# Mutating a minibinder against a head-to-tail stopper

The target is a head-to-tail stopper protein from Pseudoclavibacter, or possibly one domain of it.

Target sequence: MSLHMPFAPGVVRLRAKTKTDPYSKAPVGEDWKNPDREVIAGAAVLTVNSTDPADPLRKRVISTKNLTLPPTADVVDTDRIEYGGKVYTIDGEIQRDTNPFTGDTLAATAILRGSNG

Its binding site combines strands, which carry Ala44, Leu46, Thr68, Asp97 and Leu106, with loops, one of which presents Pro100, Phe101 and Thr102.

The starting design is a helical minibinder of 93 residues: SERKKLQKLYKQLPKEIRVEIREMAYFTALARNAGNPELAKYMKKELEKFIRKMASGKGSKKDIKNIVRKIYYELKKQGNEELLDLLLSFFNN

In silico complex, binder last:
């Protein structure tokens, strides 16, 4: 058994390069022109549909993209995720699940948000 | 505590079996995060039983295959093709 997925496409972590003002040395922002890319073996992006409990009479469906990462993945909440030809941002904080059998980190999870459009 | 007892039993198991348990445990996180907490709860309970059965000398890899088979049919019944594909990729090796 393996954690890597046999299917393409993979899940790619995108990380902005840091630009600094050459005179002040202060950060001037993120450089997304050529972000650092890392394929995350064993990661998955899955679509979850749910009924909005605040409005059950209207039966509105809420659709989210959920990211699951192996515990060794180098991902922080300012990174972006490329999956299926689309780029997502991480909505909120990355949650770290504890392995109930070992006590170590089992997985990291996050909710993904697409571009506003 | 029950968690400490379970961890001790897990550590007694052969490395090959421990790897399978860790991959099954990761899949429970996938199931929960895919909006299937009942499946994740079922898988956790079955893994606990499997660890105890293996530690007592009565278990085998057939027990893992039976758990995976039940998960497969439940996911197929639900029409959850994404999680079903992941299940097959994890356990068809």
């Amino acid at each position: 058994m393996s954690l890597h997925m046999p299917f393409a496409p993979g899940v790619v972590r995108l990380r902005a390069k840091t630009k600094t003002d050459p005179y002040s040395k202060a950060p001037v922002g993120e450089d997304w022109k050529n972000p650092d890319r890392e394929v995350i073996a064993g990661a998955a992006v899955l679509t979850v549909n749910s009924t909005d409990p605040a409005d059950p009479l209207r039966k509105r469906v809420i659709s989210t993209k959920n990211l699951t990462l192996p515990p060794t993945a180098d991902v922080v909440d300012t990174d972006r995720i490329e999956y299926g030809g689309k780029v997502y941002t991480i909505d909120g904080e990355i949650q770290r699940d504890t392995n109930p059998f070992t006590g170590d980190t089992l997985a990291a999870t996050a909710i993904l948000r697409g571009s506003n459009g | 505590s029950e968690r400490k007892k379970l961890q001790k039993l897990y550590k007694q198991l052969p490395k090959e079996i421990r790897v399978e348990i860790r991959e099954m445990a990761y899949f429970t996180a996938l199931a929960r995060n895919a909006g299937n907490p009942e499946l994740a709860k079922y898988m956790k309970k079955e893994l606990e039983k499997f660890i105890r059965k293996m530690a007592s000398g009565k278990g085998s890899k057939k027990d893992i295959k039976n758990i995976v088979r039940k998960i497969y049919y439940e996911l197929k019944k639900q029409g959850n093709e994404e999680l079903l594909d992941l299940l097959l990729s994890f356990f068809n090796n």

Every structure and every effect on binding described here comes from computation, not experiment. Each variant is made from, and compared with, the best design so far, called the template.

## Leucine 47 to glutamate

Against the starting template, leucine 47 to glutamate is predicted to bind worse. The original leucine, in helix 3, rests against the target's Phe101. The variant cannot be placed reliably on the target, but a charged carboxylate is plausibly a poor partner for that nonpolar ring.

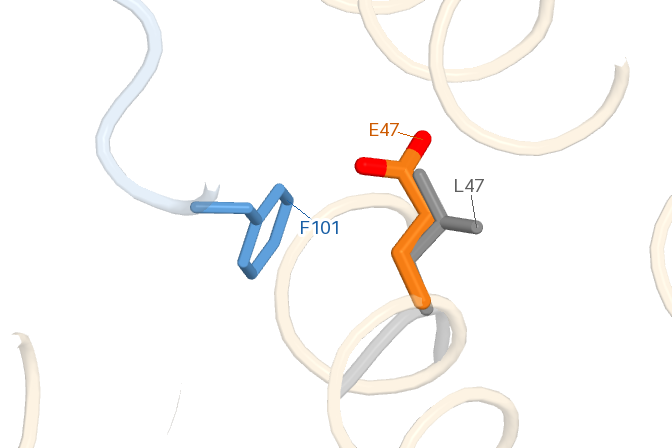
Leucine 47 to glutamate beside target Phe101, with the old side chain gray, the new one orange and target residues blue. Here and below, any dashes link polar atoms that lie close in one sampled model; the text goes by what most predictions agree on, which may be fewer bonds.

## Leucine 47 to tryptophan, glutamate 82 to valine

Mutating leucine 47 to tryptophan and glutamate 82 to valine is expected to leave the binder holding less tightly. In the template, helix 5's Glu82 touches target Leu46 and hydrogen-bonds to the backbone of target Thr47. Valine's side chain cannot make that bond, and tryptophan may crowd the target's Phe101, but no dependable pose emerges to support either explanation.

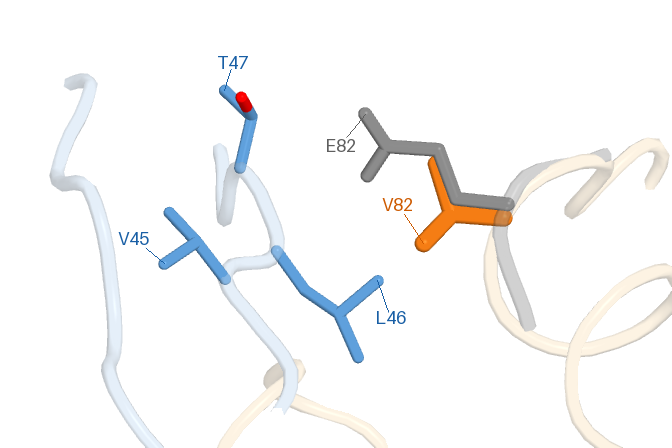
Glutamate 82 to valine, overlaid on the template's pose, near target Val45, Leu46 and Thr47.

## Alanine 34 to tyrosine, isoleucine 51 to threonine

Two mutations are made: alanine 34 to tyrosine and isoleucine 51 to threonine. Predicted binding declines. The alanine, in helix 2, meets target Leu46, while the isoleucine, in helix 3, meets target Phe101. The new arrangement is uncertain, and either added bulk at the first site or added polarity at the second could be responsible.

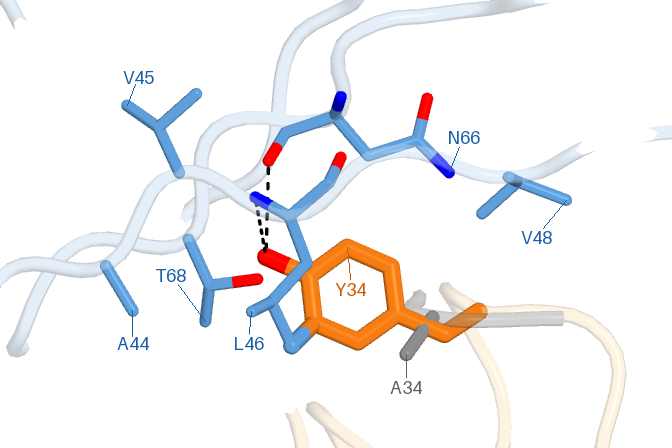
Alanine 34 to tyrosine near target Leu46, Val48 and Asn66.

## Glutamine 7 to leucine

Compared with the template, glutamine 7 to leucine gives worse computed binding. The glutamine, in helix 1, lies against the target's Phe101 and Thr102. Leucine would seem a reasonable neighbor for an aromatic ring, and without a trustworthy pose the loss goes unexplained.

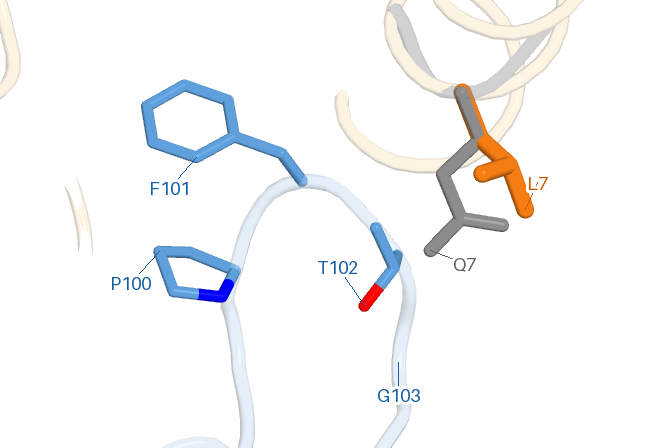
Glutamine 7 to leucine beside target Pro100, Phe101 and Thr102.

## Alanine 29 to isoleucine

Alanine 29 to isoleucine is predicted to leave binding about as tight as before. From helix 2, alanine touches the target's Leu106, and isoleucine also reaches its Asp97 and Ala107. Nearby, binder Asn33 gains a hydrogen bond to target Thr109. The extra contacts bring no clear benefit, so the starting design remains the template.

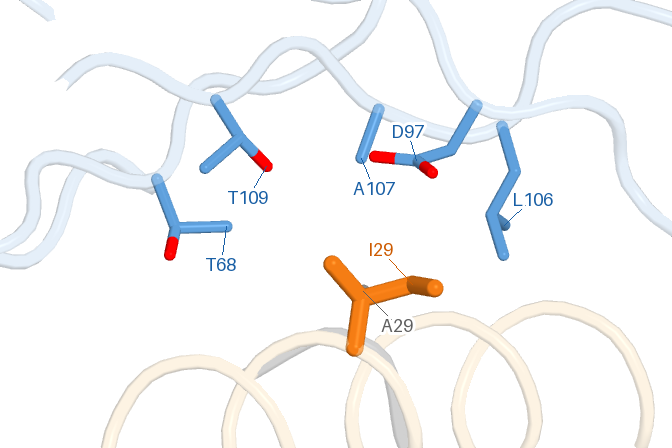
Alanine 29 to isoleucine with target Asp97, Leu106 and Ala107.

## Alanine 25 to leucine

Helix 2 takes another mutation, alanine 25 to leucine. The predicted outcome is an improvement. Alanine reaches only the target's Phe101, whereas leucine spans its Pro100, Phe101 and Leu106. Filling this nonpolar space apparently outweighs the loss of contacts from binder Gln7 to target Thr102 and from binder Leu47 to target Phe101. This variant becomes the template.

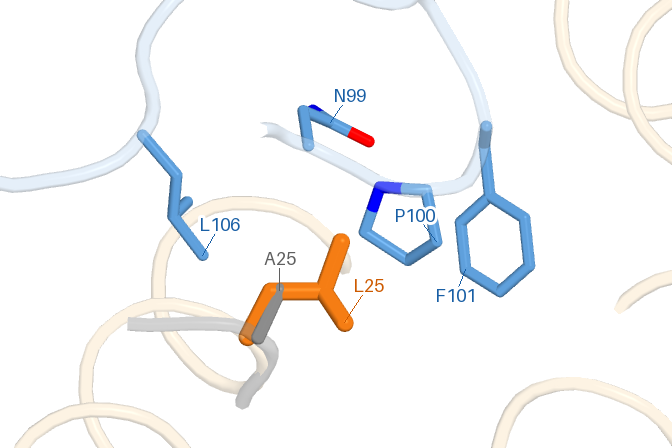
Alanine 25 to leucine among target Pro100, Phe101 and Leu106.

## Leucine 30 to isoleucine, serine 89 to arginine

Relative to the new template, leucine 30 to isoleucine with serine 89 to arginine is modelled as binding better. In helix 2, isoleucine keeps leucine's contact with target Thr68 and adds target Ala44. In helix 5, serine has no stable partner, and arginine only grazes the target's Ala8 and Pro9. Binder Tyr26 also settles against target Gly42.

A closer fit over the strands may help, though neither mutation is tested alone. Both carry forward.

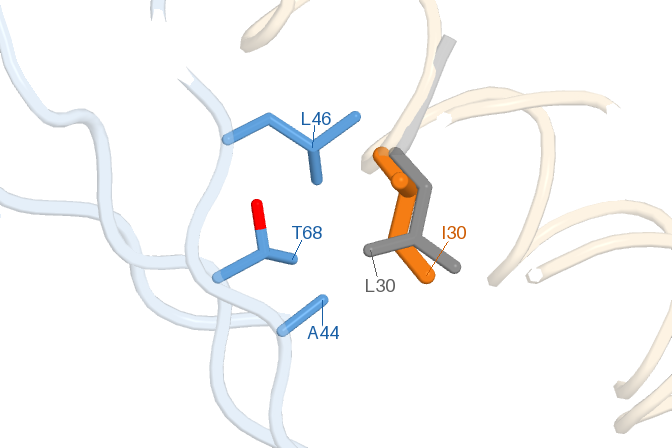
Leucine 30 to isoleucine near target Ala44, Leu46 and Thr68.

## Isoleucine 30 to threonine, glutamate 48 to isoleucine

Isoleucine 30 to threonine plus glutamate 48 to isoleucine is expected to loosen binding greatly. Threonine keeps the contact with target Thr68 but loses target Ala44, while position 48, in helix 3, touches target Phe101 either way. Reduced nonpolar packing at position 30 is a plausible cause, but replacing the glutamate may also matter.

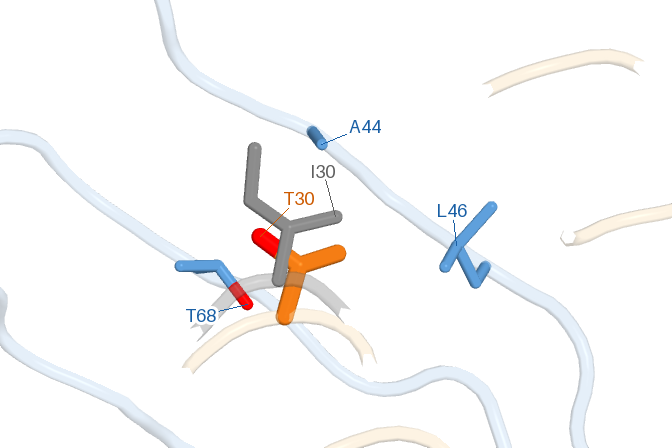
Isoleucine 30 to threonine near target Ala44, Leu46 and Thr68.

## Arginine 32 to glutamine, aspartate 85 to glutamate

Two charged residues change: arginine 32 to glutamine and aspartate 85 to glutamate. Computed binding declines. The arginine, in helix 2, forms a salt bridge with target Asp97, and the aspartate, in helix 5, touches target Met5. Neither replacement holds a lasting contact. Losing the charge pair probably hurts, though its share cannot be separated out.

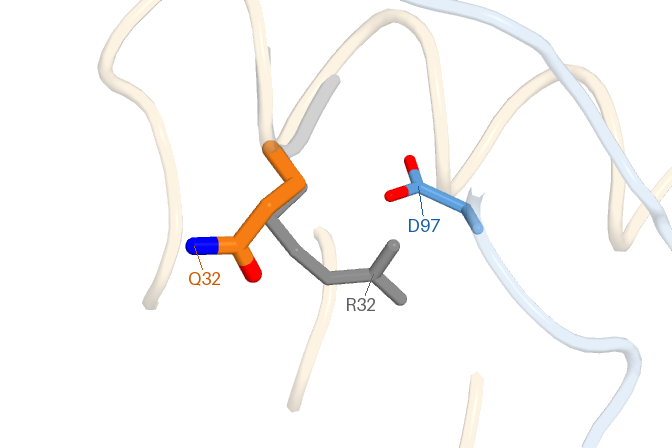
Arginine 32 to glutamine with target Asp97.

## Tyrosine 26 to phenylalanine

Next to the template, tyrosine 26 to phenylalanine is predicted to bind far worse. This helix 2 tyrosine hydrogen-bonds to the backbone of target Gly42 and lies against the target's Thr68, Leu69, Pro70 and Ala107. Phenylalanine retains much of that packing but loses Gly42 and Pro70, and binder Asn33 loses its hydrogen bond to target Thr68.

Only a hydroxyl has been removed, which suggests that its bond anchors the ring and helps align neighboring contacts.

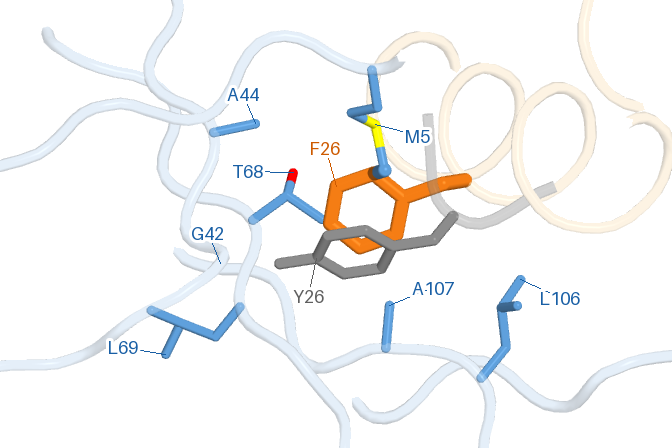
Tyrosine 26 to phenylalanine among target Gly42, Thr68, Leu69 and Ala107.

## Glutamine 7 to isoleucine

With glutamine 7 to isoleucine, the binder is expected to hold about as tightly as before. Both side chains touch target Phe101. Elsewhere, contacts form with target Leu3, while binder Lys44 loses target Pro100. The contacts do not explain why isoleucine is tolerated when leucine, on an earlier template, is not. Glutamine stays.

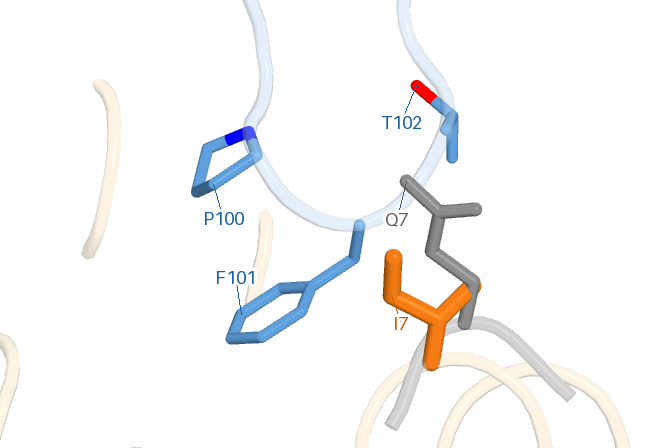
Glutamine 7 to isoleucine beside target Pro100, Phe101 and Thr102.

## Tyrosine 26 to isoleucine, asparagine 33 to tryptophan

Helix 2 receives two mutations: tyrosine 26 to isoleucine and asparagine 33 to tryptophan. Predicted binding falls steeply. In the template, the asparagine hydrogen-bonds with the target's Asn66, Thr68 and Leu67 backbone. No reliable pose is found for the variant, but tryptophan seems unlikely to fit that polar network, and isoleucine lacks tyrosine's ring and hydroxyl.

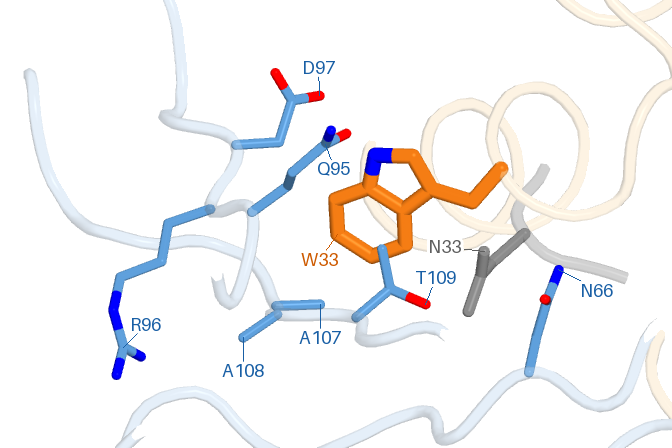
Asparagine 33 to tryptophan near target Asn66, Asp97 and Thr109.

## Leucine 25 to glutamine, tyrosine 26 to methionine

Against the template, leucine 25 to glutamine with tyrosine 26 to methionine gives far worse modelled binding. How the variant sits is unclear. Glutamine puts a polar amide where leucine meets the target's nonpolar Pro100, Phe101 and Leu106, and methionine cannot reproduce the hydrogen bond to target Gly42. Either could be costly.

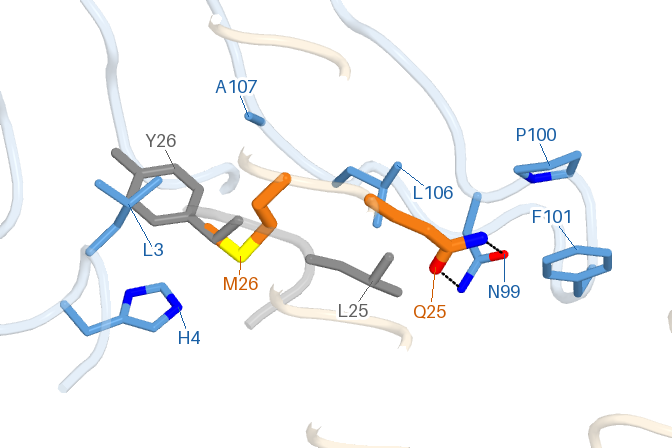
Leucine 25 to glutamine and tyrosine 26 to methionine near target Pro100, Phe101, Leu106 and Ala107.

## Tyrosine 26 to aspartate, phenylalanine 90 to histidine

Tyrosine 26 to aspartate and phenylalanine 90 to histidine are predicted to leave the binder much less tightly bound. The phenylalanine, in helix 5, only brushes target Gly42, so suspicion falls on trading the well-packed tyrosine for a short, charged side chain. With paired mutations and no convincing pose, that remains an inference.

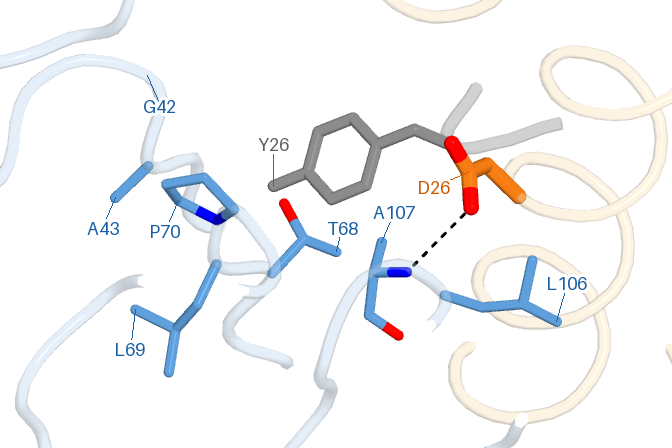
Tyrosine 26 to aspartate among target Gly42, Thr68, Leu69 and Pro70.

## Leucine 6 to isoleucine, alanine 34 to glycine

The binder changes in two places: leucine 6 to isoleucine and alanine 34 to glycine. Computed binding improves. Position 6, in helix 1, touches target Phe101 before and after. Alanine rests on target Leu46, whereas glycine only skims the target's Leu46 and Val48. These contacts do not account for the gain or show which mutation supplies it. Both enter the template.

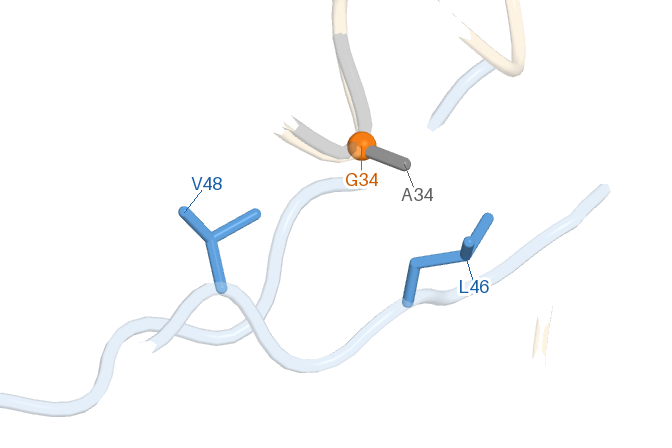
Alanine 34 to glycine beside target Leu46 and Val48.

## Arginine 89 to alanine

Compared with this template, arginine 89 to alanine is roughly equivalent in predicted binding. The arginine now lies against target Phe7, while alanine makes only glancing contact with target His4 and Pro6. The long, charged side chain therefore seems to contribute little here, though the template keeps it.

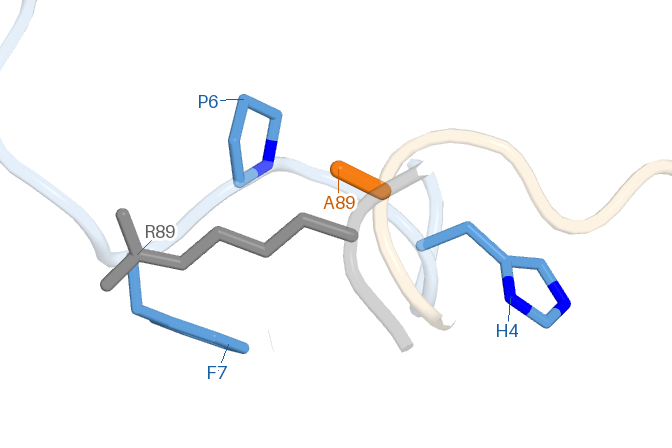
Arginine 89 to alanine near target His4, Pro6 and Phe7.

## Leucine 25 to phenylalanine

Leucine 25 to phenylalanine is expected to weaken the binder's hold sharply. The ring keeps the contact with the target's Phe101 but loses its Pro100 and Leu106. Binder Tyr10 and Ile21 also lose touch with target Phe101. Alanine seems too small for this space and phenylalanine too bulky or rigid, while leucine fits.

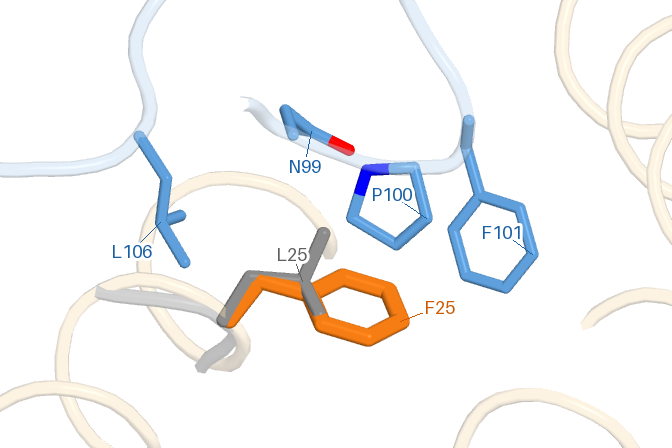
Leucine 25 to phenylalanine among target Pro100, Phe101 and Leu106.

## Arginine 32 to isoleucine, leucine 83 to phenylalanine

This variant combines arginine 32 to isoleucine with leucine 83 to phenylalanine. The predicted result is a large decline in binding. Isoleucine gives up the salt bridge to target Asp97 and finds no steady partner, while position 83, in helix 5, touches target Leu46 with either residue. The missing charge pair is again a suspect, but the larger ring could contribute.

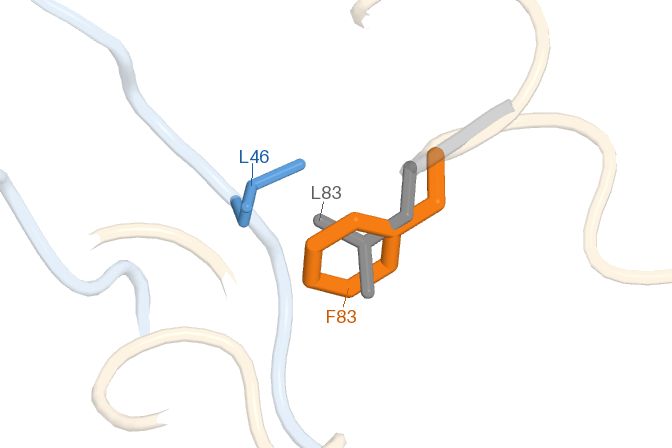
Leucine 83 to phenylalanine beside target Leu46.

## What this target wants from a binder

The best design carries leucine 6 to isoleucine, alanine 25 to leucine, leucine 30 to isoleucine, alanine 34 to glycine and serine 89 to arginine. It is predicted to bind far better than the start, and its interface is modelled with confidence.

Final sequence: SERKKIQKLYKQLPKEIRVEIREMLYFTAIARNGGNPELAKYMKKELEKFIRKMASGKGSKKDIKNIVRKIYYELKKQGNEELLDLLLRFFNN

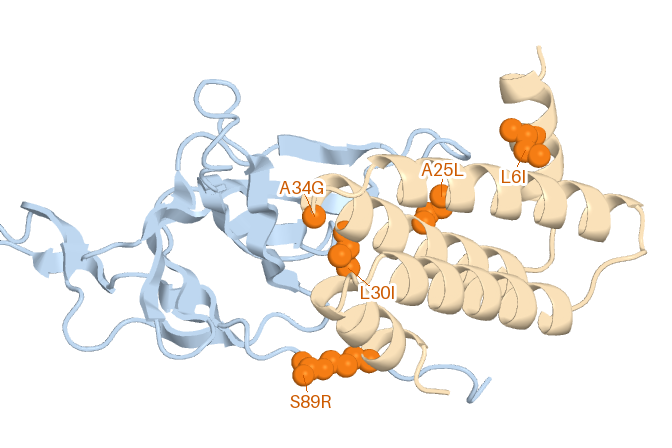
The final complex, with the target pale blue, the binder pale orange and side chains that differ from the start as orange spheres.

The predictions favor a largely nonpolar cradle for the target's Phe101, built from binder Ile6, Tyr10, Ile21, Leu25, Leu47 and Ile51, with Gln7 and Glu48 alongside. Leucine at position 25 is the clearest single gain, reaching target Pro100 and Leu106 as well.

They also favor specific polar partners on the binder's helix 2. The strongest case is tyrosine at 26, bonded to the backbone of target Gly42. Paired mutations more tentatively support arginine at 32 facing target Asp97 and asparagine at 33 facing target Thr68, as well as nonpolar isoleucine at 30 and a tiny residue at 34. From helix 5, binder Glu82, Leu83 and Leu86 cover target Leu46, while binder position 89 appears forgiving.

What the predictions discourage is removing the hydroxyl at binder position 26, placing a negative charge at 47, or enlarging 25 to phenylalanine. Giving up the salt bridge at 32 looks risky too. On this target, modelled binding rewards side chains of suitable size and chemistry more than it rewards extra contacts.